User: The target is a CENP-V/GFA domain-containing protein from Vibrionaceae.

Target sequence: MPKQAAKQDTEPYYGQCQCGAVKFCITPPTSFCSHCHCYYCQQSHGAAFVTWVGSYEDKVDIQVSTNAKVQWYQSSEFSQRGFCSNCGSRMFFKSSMCLGELHVARALIAGDIDRQPEQHDFYDQNPKWSIAKDHLPAVMTTDEALARYKQIPNGK

Starting minibinder sequence: GGLVTEEIAEQYYERIKALREAETEEEYREAAEALEDFLKEKVPEDEFDPPEPDYDELDLDELAERAEELQRVYHRFRVAHPQGLH

Computed backbone of the complex, before any changes:
């Protein structure tokens, strides 16, 4: 890997679950940061949305106390959601639809990182009682929004 | 094929690996341009802002900045449909 842009962070980012039994550190740079408003994120976290930080499995080092583990729930055919077996903190997401990636709940990362939230994902699923007031782009999955990406026929 | 499939995700990951594994500026330039070319076949032209640069004119910092922008373009694409990421 050639040298990255001169403004890259070099210090790892640290975080943990609520009880401290699952700790992690993330080697920068991160890949993305976005607010996900989808129903699965709402349901799994009991929240109006989840702010995710994108990284890779080989850049997130997870350390677990004795008698605890990161437990994985298969939330769909493709995807798993990781949580602390001791306190239930919902911490991680991985999927064959984002091969090699490991996404980490932003709220669990201490201090600042190399990016701020950049957009709202699945905003058409956002609950009506929780309205974003920032200027970030809102990505929709409505039929009108999807039409912009055109069907990609086989063999193209 | 649908808009985002496991095959598309794998093809994207191969381009990302090429960026991460590049050992020279020229290898990095080639990897970034390959990622751009991949995305141009999936994503409407107006999602690229700024538009595709002349890759031969970019230094390493500018290449890294473009690669970041391309990753944002892909992320927007992959979350834009119901099967989505999260």
């Amino acid at each position: 890997m050639p040298k990255q842009a001169a403004k890259q962070d070099t210090e790892p980012y640290y975080g943990q679950c609520q009880c401290g039994a699952v700790k992690f550190c993330i080697t920068p740079p991160t890949s993305f940061c976005s607010h996900c408003h989808c129903y699965y994120c709402q349901q799994s976290h009991g929240a109006a949305f989840v702010t995710w930080v994108g990284s890779y499995e080989d850049k997130v080092d997870i350390q677990v106390s004795t008698n605890a583990k990161v437990q994985w729930y298969q939330s769909s055919e493709f995807s798993q959601r990781g949580f602390c077996s001791n306190c239930g903190s919902r911490m991680f997401f991985k999927s064959s639809m984002c091969l090699g990636e490991l996404h980490v709940a932003r709220a669990l990362i201490a201090g600042d990182i190399d990016r701020q939230p950049e957009q709202h994902d699945f905003y058409d699923q956002n609950p009506k009682w929780s309205i974003a007031k920032d200027h970030l782009p809102a990505v929709m999955t409505t039929d009108e929004a999807l039409a912009r990406y055109k069907q990609i026929p086989n063999g193209k | 094929g649908g808009l985002v499939t496991e095959e598309i995700a794998e093809q994207y990951y191969e381009r990302i690996k090429a960026l991460r594994e590049a050992e020279t500026e020229e290898e990095y330039r080639e990897a970034a341009e390959a990622l751009e070319d991949f995305l141009k076949e999936k994503v409407p032209e107006d999602e690229f802002d700024p538009p595709e640069p002349d890759y031969d004119e970019l230094d390493l910092d500018e290449l890294a900045e473009r690669a970041e922008e391309l990753q944002r373009v892909y992320h927007r694409f992959r979350v834009a449909h119901p099967q989505g990421l999260h």

All structures and binding effects here are computed, not measured.

With Glu41 to Ala, Arg72 to Glu and Ala80 to Ser, is the binder predicted to hold the target more firmly?

Advisor: No, far less firmly. Binder position 72 loses its salt bridge to target Glu118, and position 80 leaves target Tyr149. The whole binder also shifts, so no single mutation can be blamed. The starting design remains the parent.

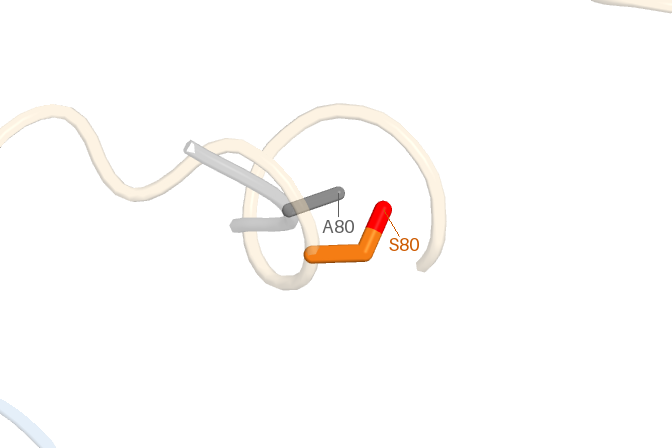
Ala80 to Ser, with the old binder laid onto the new pose: the old side chain is gray, the new one orange, and target residues, blue elsewhere, are too distant to draw. These views use one predicted model apiece and draw its polar contacts as dashes; the discussion ignores those that don't recur across predictions.

User: Up, down or flat: how do Gln71 to Tyr and Ala80 to Ile affect predicted binding?

Advisor: Down. Binder Tyr71 reaches target Ser31 and Phe32, and Ile80 adds target Ala145 and Leu146. However, binder His81 loses Leu146 and the first helix loses some packing, so the added bulk may displace existing contacts.

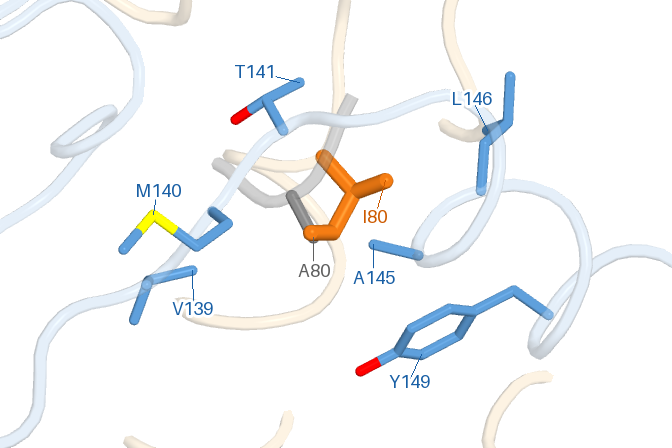
Ala80 to Ile, with target Ala145, Leu146 and Tyr149.

User: Identify the impact of Ala9 to Glu, Leu19 to Trp and Arg20 to Phe.

Advisor: Predicted binding strength decreases sharply, and the variant cannot be placed reliably. In the parent, Ala9 rests on target Met97 and Arg20 pairs with target Asp58. Putting a charge beside methionine and removing that salt bridge are both plausible costs.

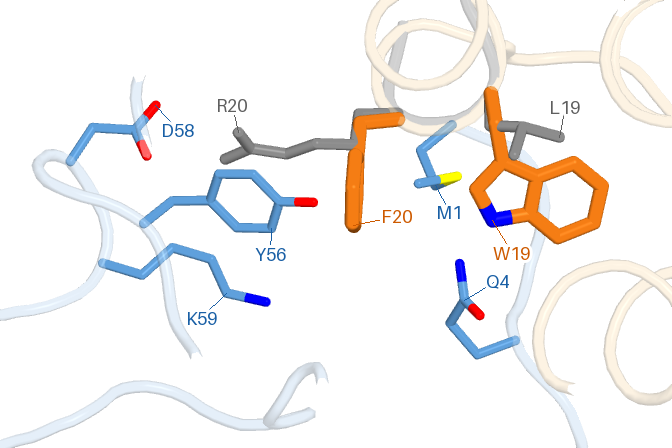
Arg20 to Phe and Leu19 to Trp, laid onto the parent's pose, with target Met1, Tyr56, Asp58 and Lys59.

User: Do Leu3 to Glu, Ala9 to Ile and Leu85 to Thr bring a gain in affinity?

Advisor: No, they reduce predicted affinity. Binder Ile9 adds target Leu99, but Glu3 gives up target Tyr149 and Ile152, and Thr85 trades target Phe93, Cys98 and His103 for Phe122. Polar replacements probably suit these largely hydrophobic patches less well than leucine.

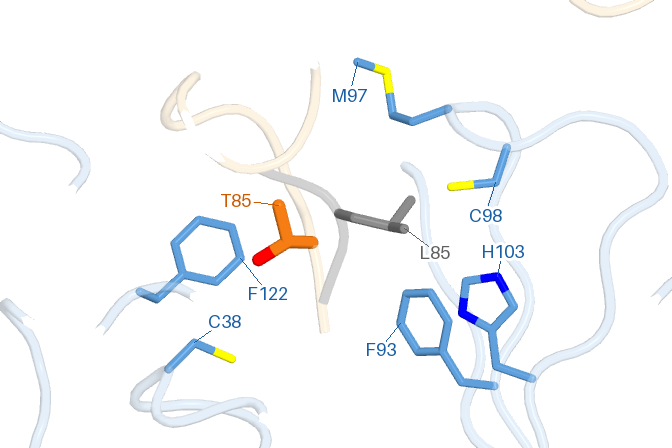
Leu85 to Thr, with target Phe93, Cys98, His103 and Phe122.

User: Would Tyr12 to Phe and Glu68 to Ala give a firmer hold?

Advisor: No, the modelled hold is weaker. Binder position 12 only grazes the target either way, whereas Ala68 loses the salt bridge to target Arg115. That seems the likelier cause, though binder Pro44 and Asp46 also leave target Arg148.

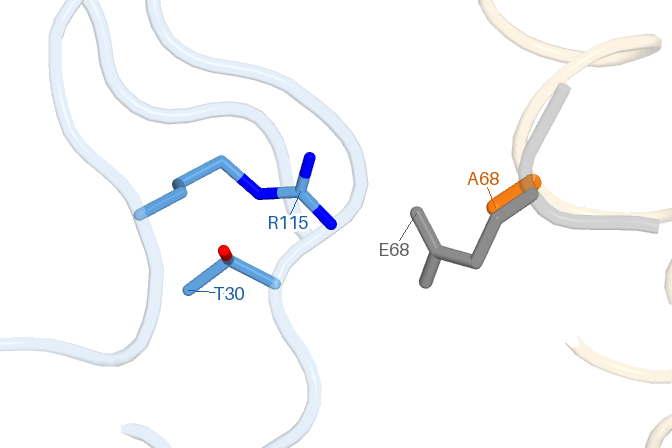
Glu68 to Ala, with target Thr30 and Arg115.

User: Is predicted binding up, down or flat with Tyr13 to Ile, Val79 to Leu and Gly84 to Met?

Advisor: Far down, with no trustworthy pose to explain it. The parent's Tyr13 lies against target Tyr56, Leu99 and Gly100, and its Val79 against target Asp121, Phe122 and Val139. Reshaping either side chain could spoil the fit, as could enlarging Gly84 in the binder's tail.

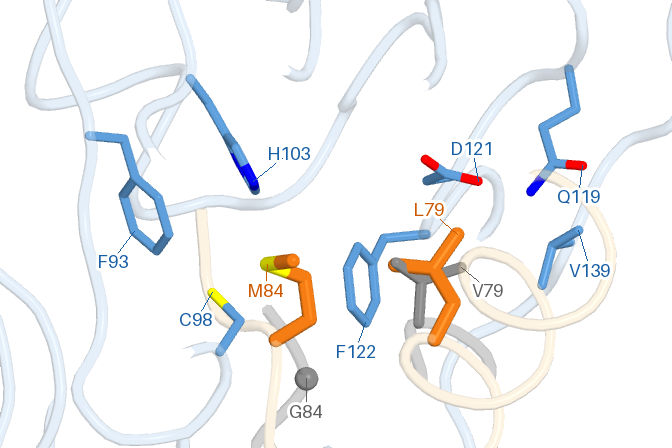
Val79 to Leu and Gly84 to Met, with target Phe93, Asp121, Phe122 and Val139.

User: What impact do Arg72 to Lys, Pro82 to Ala and Gln83 to Pro have?

Advisor: Predicted binding strength increases, and this variant becomes the parent. Binder Gln83 only brushes target Met97, whereas Pro83 settles against target Tyr149 and Ile152. Binder position 82 leaves target Leu146, and binder Ala80 gains a backbone hydrogen bond with target Thr142. Lys72 sheds both arginine's salt bridge to target Glu118 and its closeness to the like-charged Arg115. Proline restricts the backbone, so moving it may set the tail in a better shape.

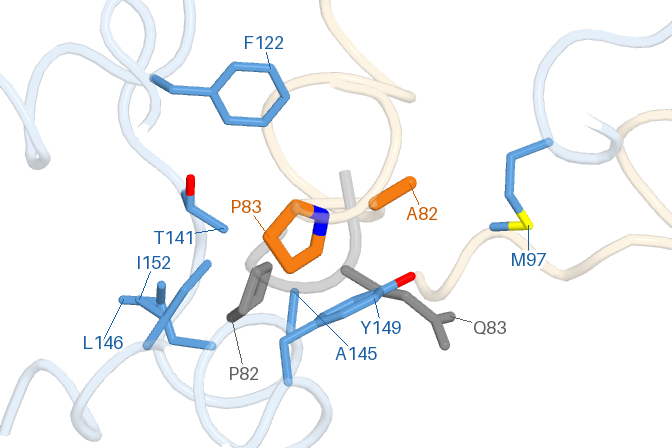
Gln83 to Pro and Pro82 to Ala, with target Met97, Leu146, Tyr149 and Ile152.

User: Is Glu6 to Tyr with His86 to Gly a gain-of-affinity pair?

Advisor: No, predicted affinity is about unchanged, and the parent stays. Binder Gly86 keeps the backbone hydrogen bond to target Arg81 but loses histidine's contacts with target Cys36, Cys41, Trp52, Phe93 and His103. Binder Tyr6 keeps target Phe78 and Ser96 and adds Met97. The effects may cancel, or both may be small.

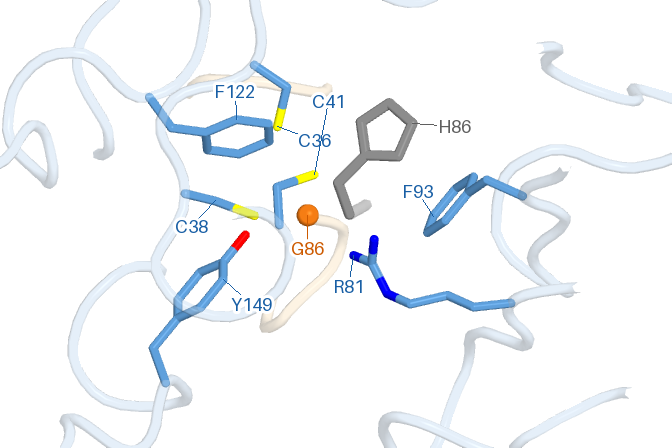
His86 to Gly, with target Cys36, Cys41, Arg81 and Phe93.

User: Would the binder hold on more firmly with Leu39 to Ile and Gly84 to Ile?

Advisor: Yes, more firmly in the prediction, and both mutations carry forward. Binder Ile84 exchanges glycine's backbone hydrogen bond to target Ser79 for packing against target Tyr40, Ser76, Arg148 and Tyr149, while binder Pro83 moves onto target Phe78 and Met97. Position 39 makes no lasting target contact, though an indirect contribution is possible.

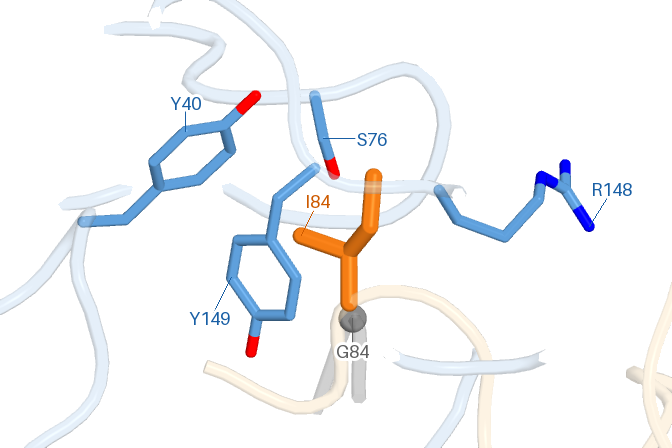
Gly84 to Ile, with target Tyr40, Ser76, Arg148 and Tyr149.

User: Up, down or flat for Val43 to Ala and Ala64 to Val?

Advisor: Predicted binding goes down. Binder position 43 stays off the target, and Val64 gains a contact with target Met1. The contacts do not explain the decline.

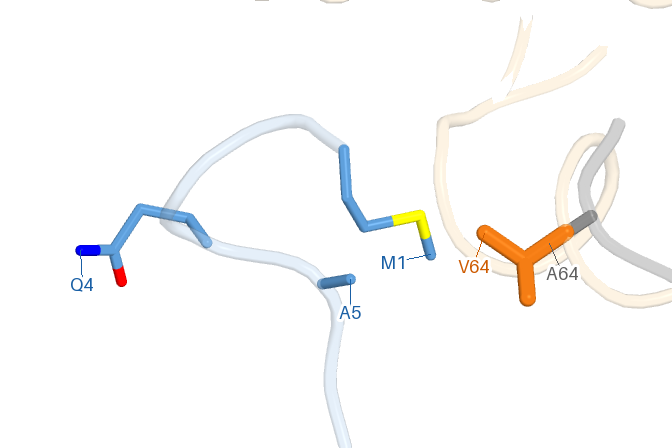
Ala64 to Val, with target Met1, Gln4 and Ala5.

User: Identify the effect of Glu10 to Gln, Leu60 to Phe and His75 to Asn.

Advisor: Computed binding strength decreases greatly. Binder Gln10 still meets target Leu99, but Asn75 loses histidine's hydrogen bond to target Asp121 and most of its contact with Phe32. Binder Phe60 adds target Ala5, while binder Arg20, Ala22 and Tyr28 lose contacts with target Met1. Either disturbed region could be responsible.

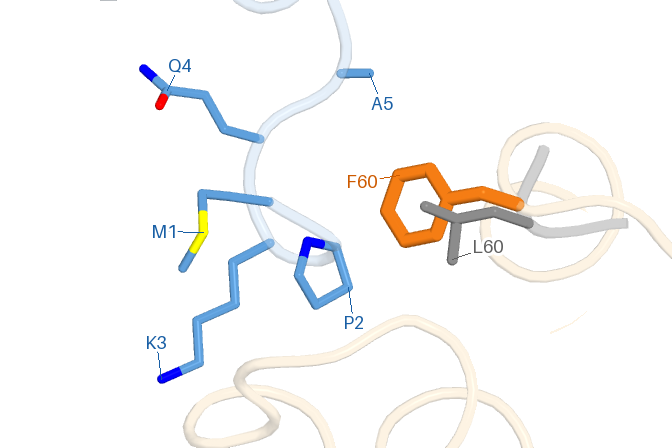
Leu60 to Phe, with target Met1, Pro2 and Ala5.

User: Does affinity gain from Leu19 to Phe, Glu21 to Leu and Leu85 to Val?

Advisor: No, predicted affinity drops. Binder positions 19 and 21 only skim target Met1, before and after. The parent's Leu85 nestles against target Met97, Cys98 and Phe122, whereas valine hardly reaches the target. Together with the threonine variant, this suggests that leucine's length matters.

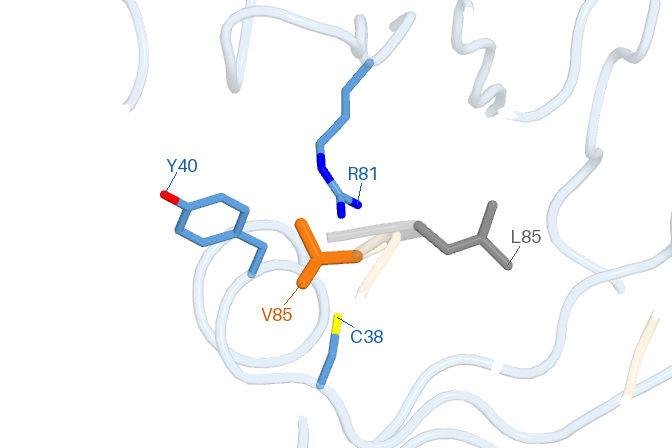
Leu85 to Val, with the old binder laid onto the new pose, near target Cys38, Tyr40 and Arg81.

User: Would Arg20 to Glu and Ala80 to Lys tighten the hold?

Advisor: No, it is predicted to loosen. Binder Glu20 gains a salt bridge to target Lys59, but loses target Tyr56 and faces Asp58, arginine's partner, with a like charge. Binder Lys80 keeps its backbone bonding to target Thr142, so the charge reversal is a plausible cause, although the tail's packing also changes.

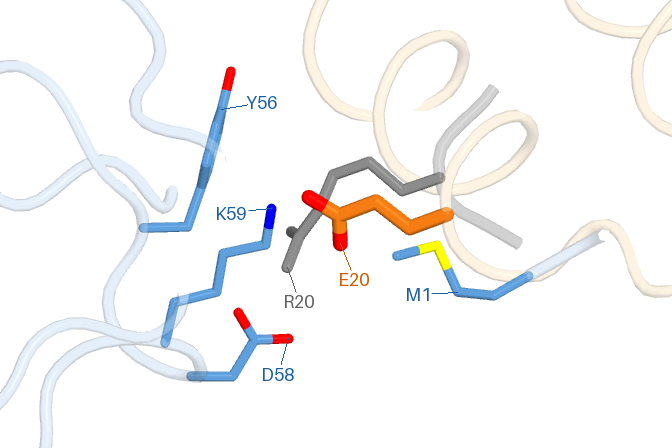
Arg20 to Glu, with target Tyr56, Asp58 and Lys59.

User: Do Pro50 to Leu and Ile84 to Gly leave predicted binding up, down or flat?

Advisor: Flat, so the parent stays. Binder position 50 is off the interface, and Gly84 gives up isoleucine's packing but regains the hydrogen bond to target Ser79. Unless Leu50 compensates, Ile84 matters less than its contacts suggest.

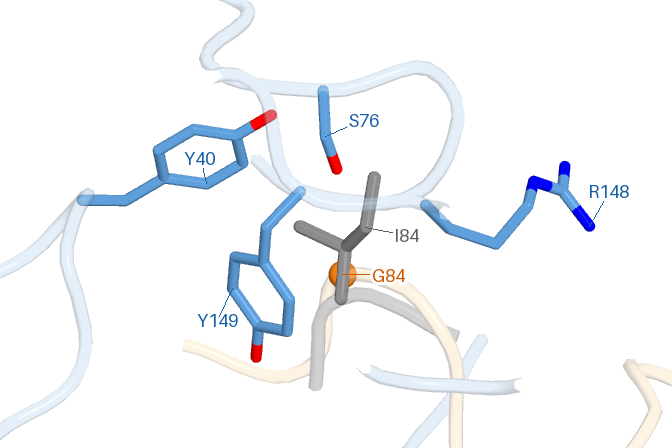
Ile84 to Gly, with target Tyr40, Ser76, Arg148 and Tyr149.

User: What is the impact of Glu10 to Asp, Glu68 to Asp and Ile84 to Phe?

Advisor: Modelled binding strength decreases. Binder Asp68 preserves the salt bridge to target Arg115, but the shortened Asp10 scarcely reaches target Leu99. Phe84 leaves isoleucine's site for target Phe78 and Met97, while binder Glu6 and Pro83 lose Phe78. The ring may be competing with them for that surface.

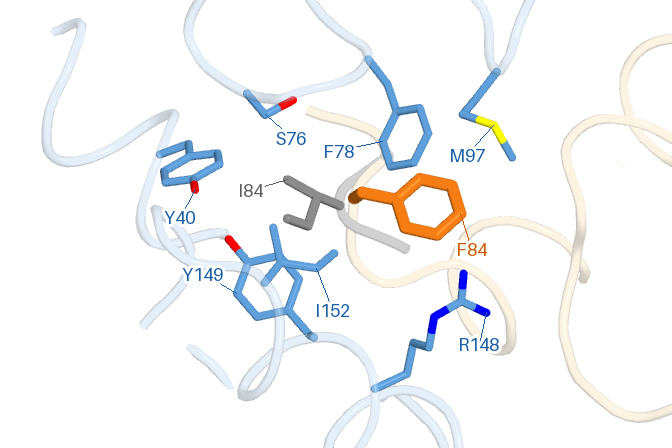
Ile84 to Phe, with target Tyr40, Phe78, Met97 and Tyr149.

User: Are Ala82 to Pro, Pro83 to Gln and Ile84 to Gly a gain-of-affinity combination?

Advisor: No, they greatly reduce predicted affinity. Binder Pro82 finds target Phe122, Thr141 and Ala145, but Gln83 loses target Arg148, Gly84 loses its packing, and binder Leu85 leaves target Met97 and Phe122. Since Gly84 is tolerated alongside Leu50, the proline's position is the likelier cause.

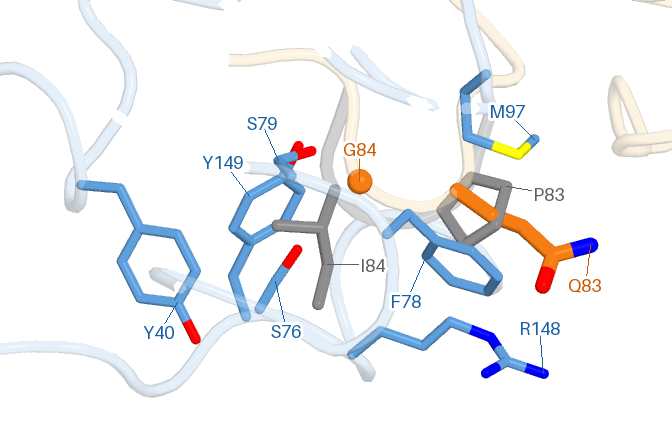
Ile84 to Gly and Pro83 to Gln, with target Phe78, Ser79, Met97 and Arg148.

User: With Glu6 to Met, Leu19 to Asn and Arg20 to Met, would the binder grip more firmly?

Advisor: No, a weaker grip is predicted. The methionines keep some packing, but binder position 6 loses its hydrogen bond to target Ser96, and position 20 its salt bridge to target Asp58. Asn19 loses only a faint contact with target Met1, so the missing polar bonds probably matter more.

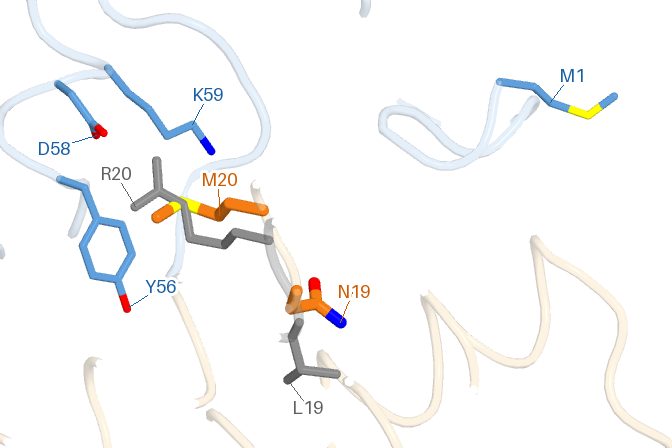
Arg20 to Met and Leu19 to Asn, with target Met1, Tyr56 and Asp58.

User: Which design is best overall?

Advisor: The parent carrying Leu39 to Ile, Arg72 to Lys, Pro82 to Ala, Gln83 to Pro and Gly84 to Ile. It is predicted to bind far better than the starting design, with a confidently modelled interface.

Its sequence: GGLVTEEIAEQYYERIKALREAETEEEYREAAEALEDFIKEKVPEDEFDPPEPDYDELDLDELAERAEELQKVYHRFRVAHAPILH

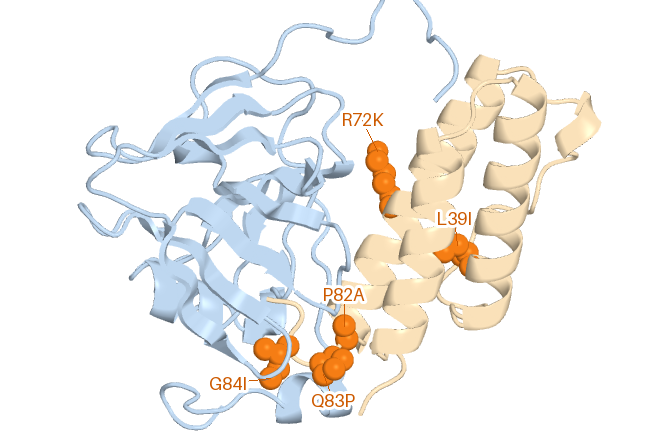
The final complex, with the target pale blue, the binder pale orange and side chains that differ from the start as orange spheres.

User: What does this target want from a binder?

Advisor: Every variant combines mutations, so preferences at single positions are inferences. The predictions most clearly favor Ala82 followed by Pro83 in the binder's tail, with the proline against target Phe78, Met97 and Arg148. They also favor leucine at 85, reaching target Met97, Cys98 and Phe122. Position 84 accepts isoleucine or glycine, and His86 appears replaceable, at least alongside Tyr6.

Along the binder's helices, they favor Arg20 for target Asp58, an acid at 68 for target Arg115, and His75 for target Phe32 and Asp121. Position 6 seems to want a hydrogen bond to target Serine 96, while binder Tyr13, Val79 and the small Ala80 look worth keeping.

The predictions disfavor returning the proline to 82, shortening Leu85, placing phenylalanine at 84 and removing the positive charge at 20. Added bulk at 60, 64, 71 or 80 also calls for caution: it makes new contacts, yet those variants are all predicted to bind less well.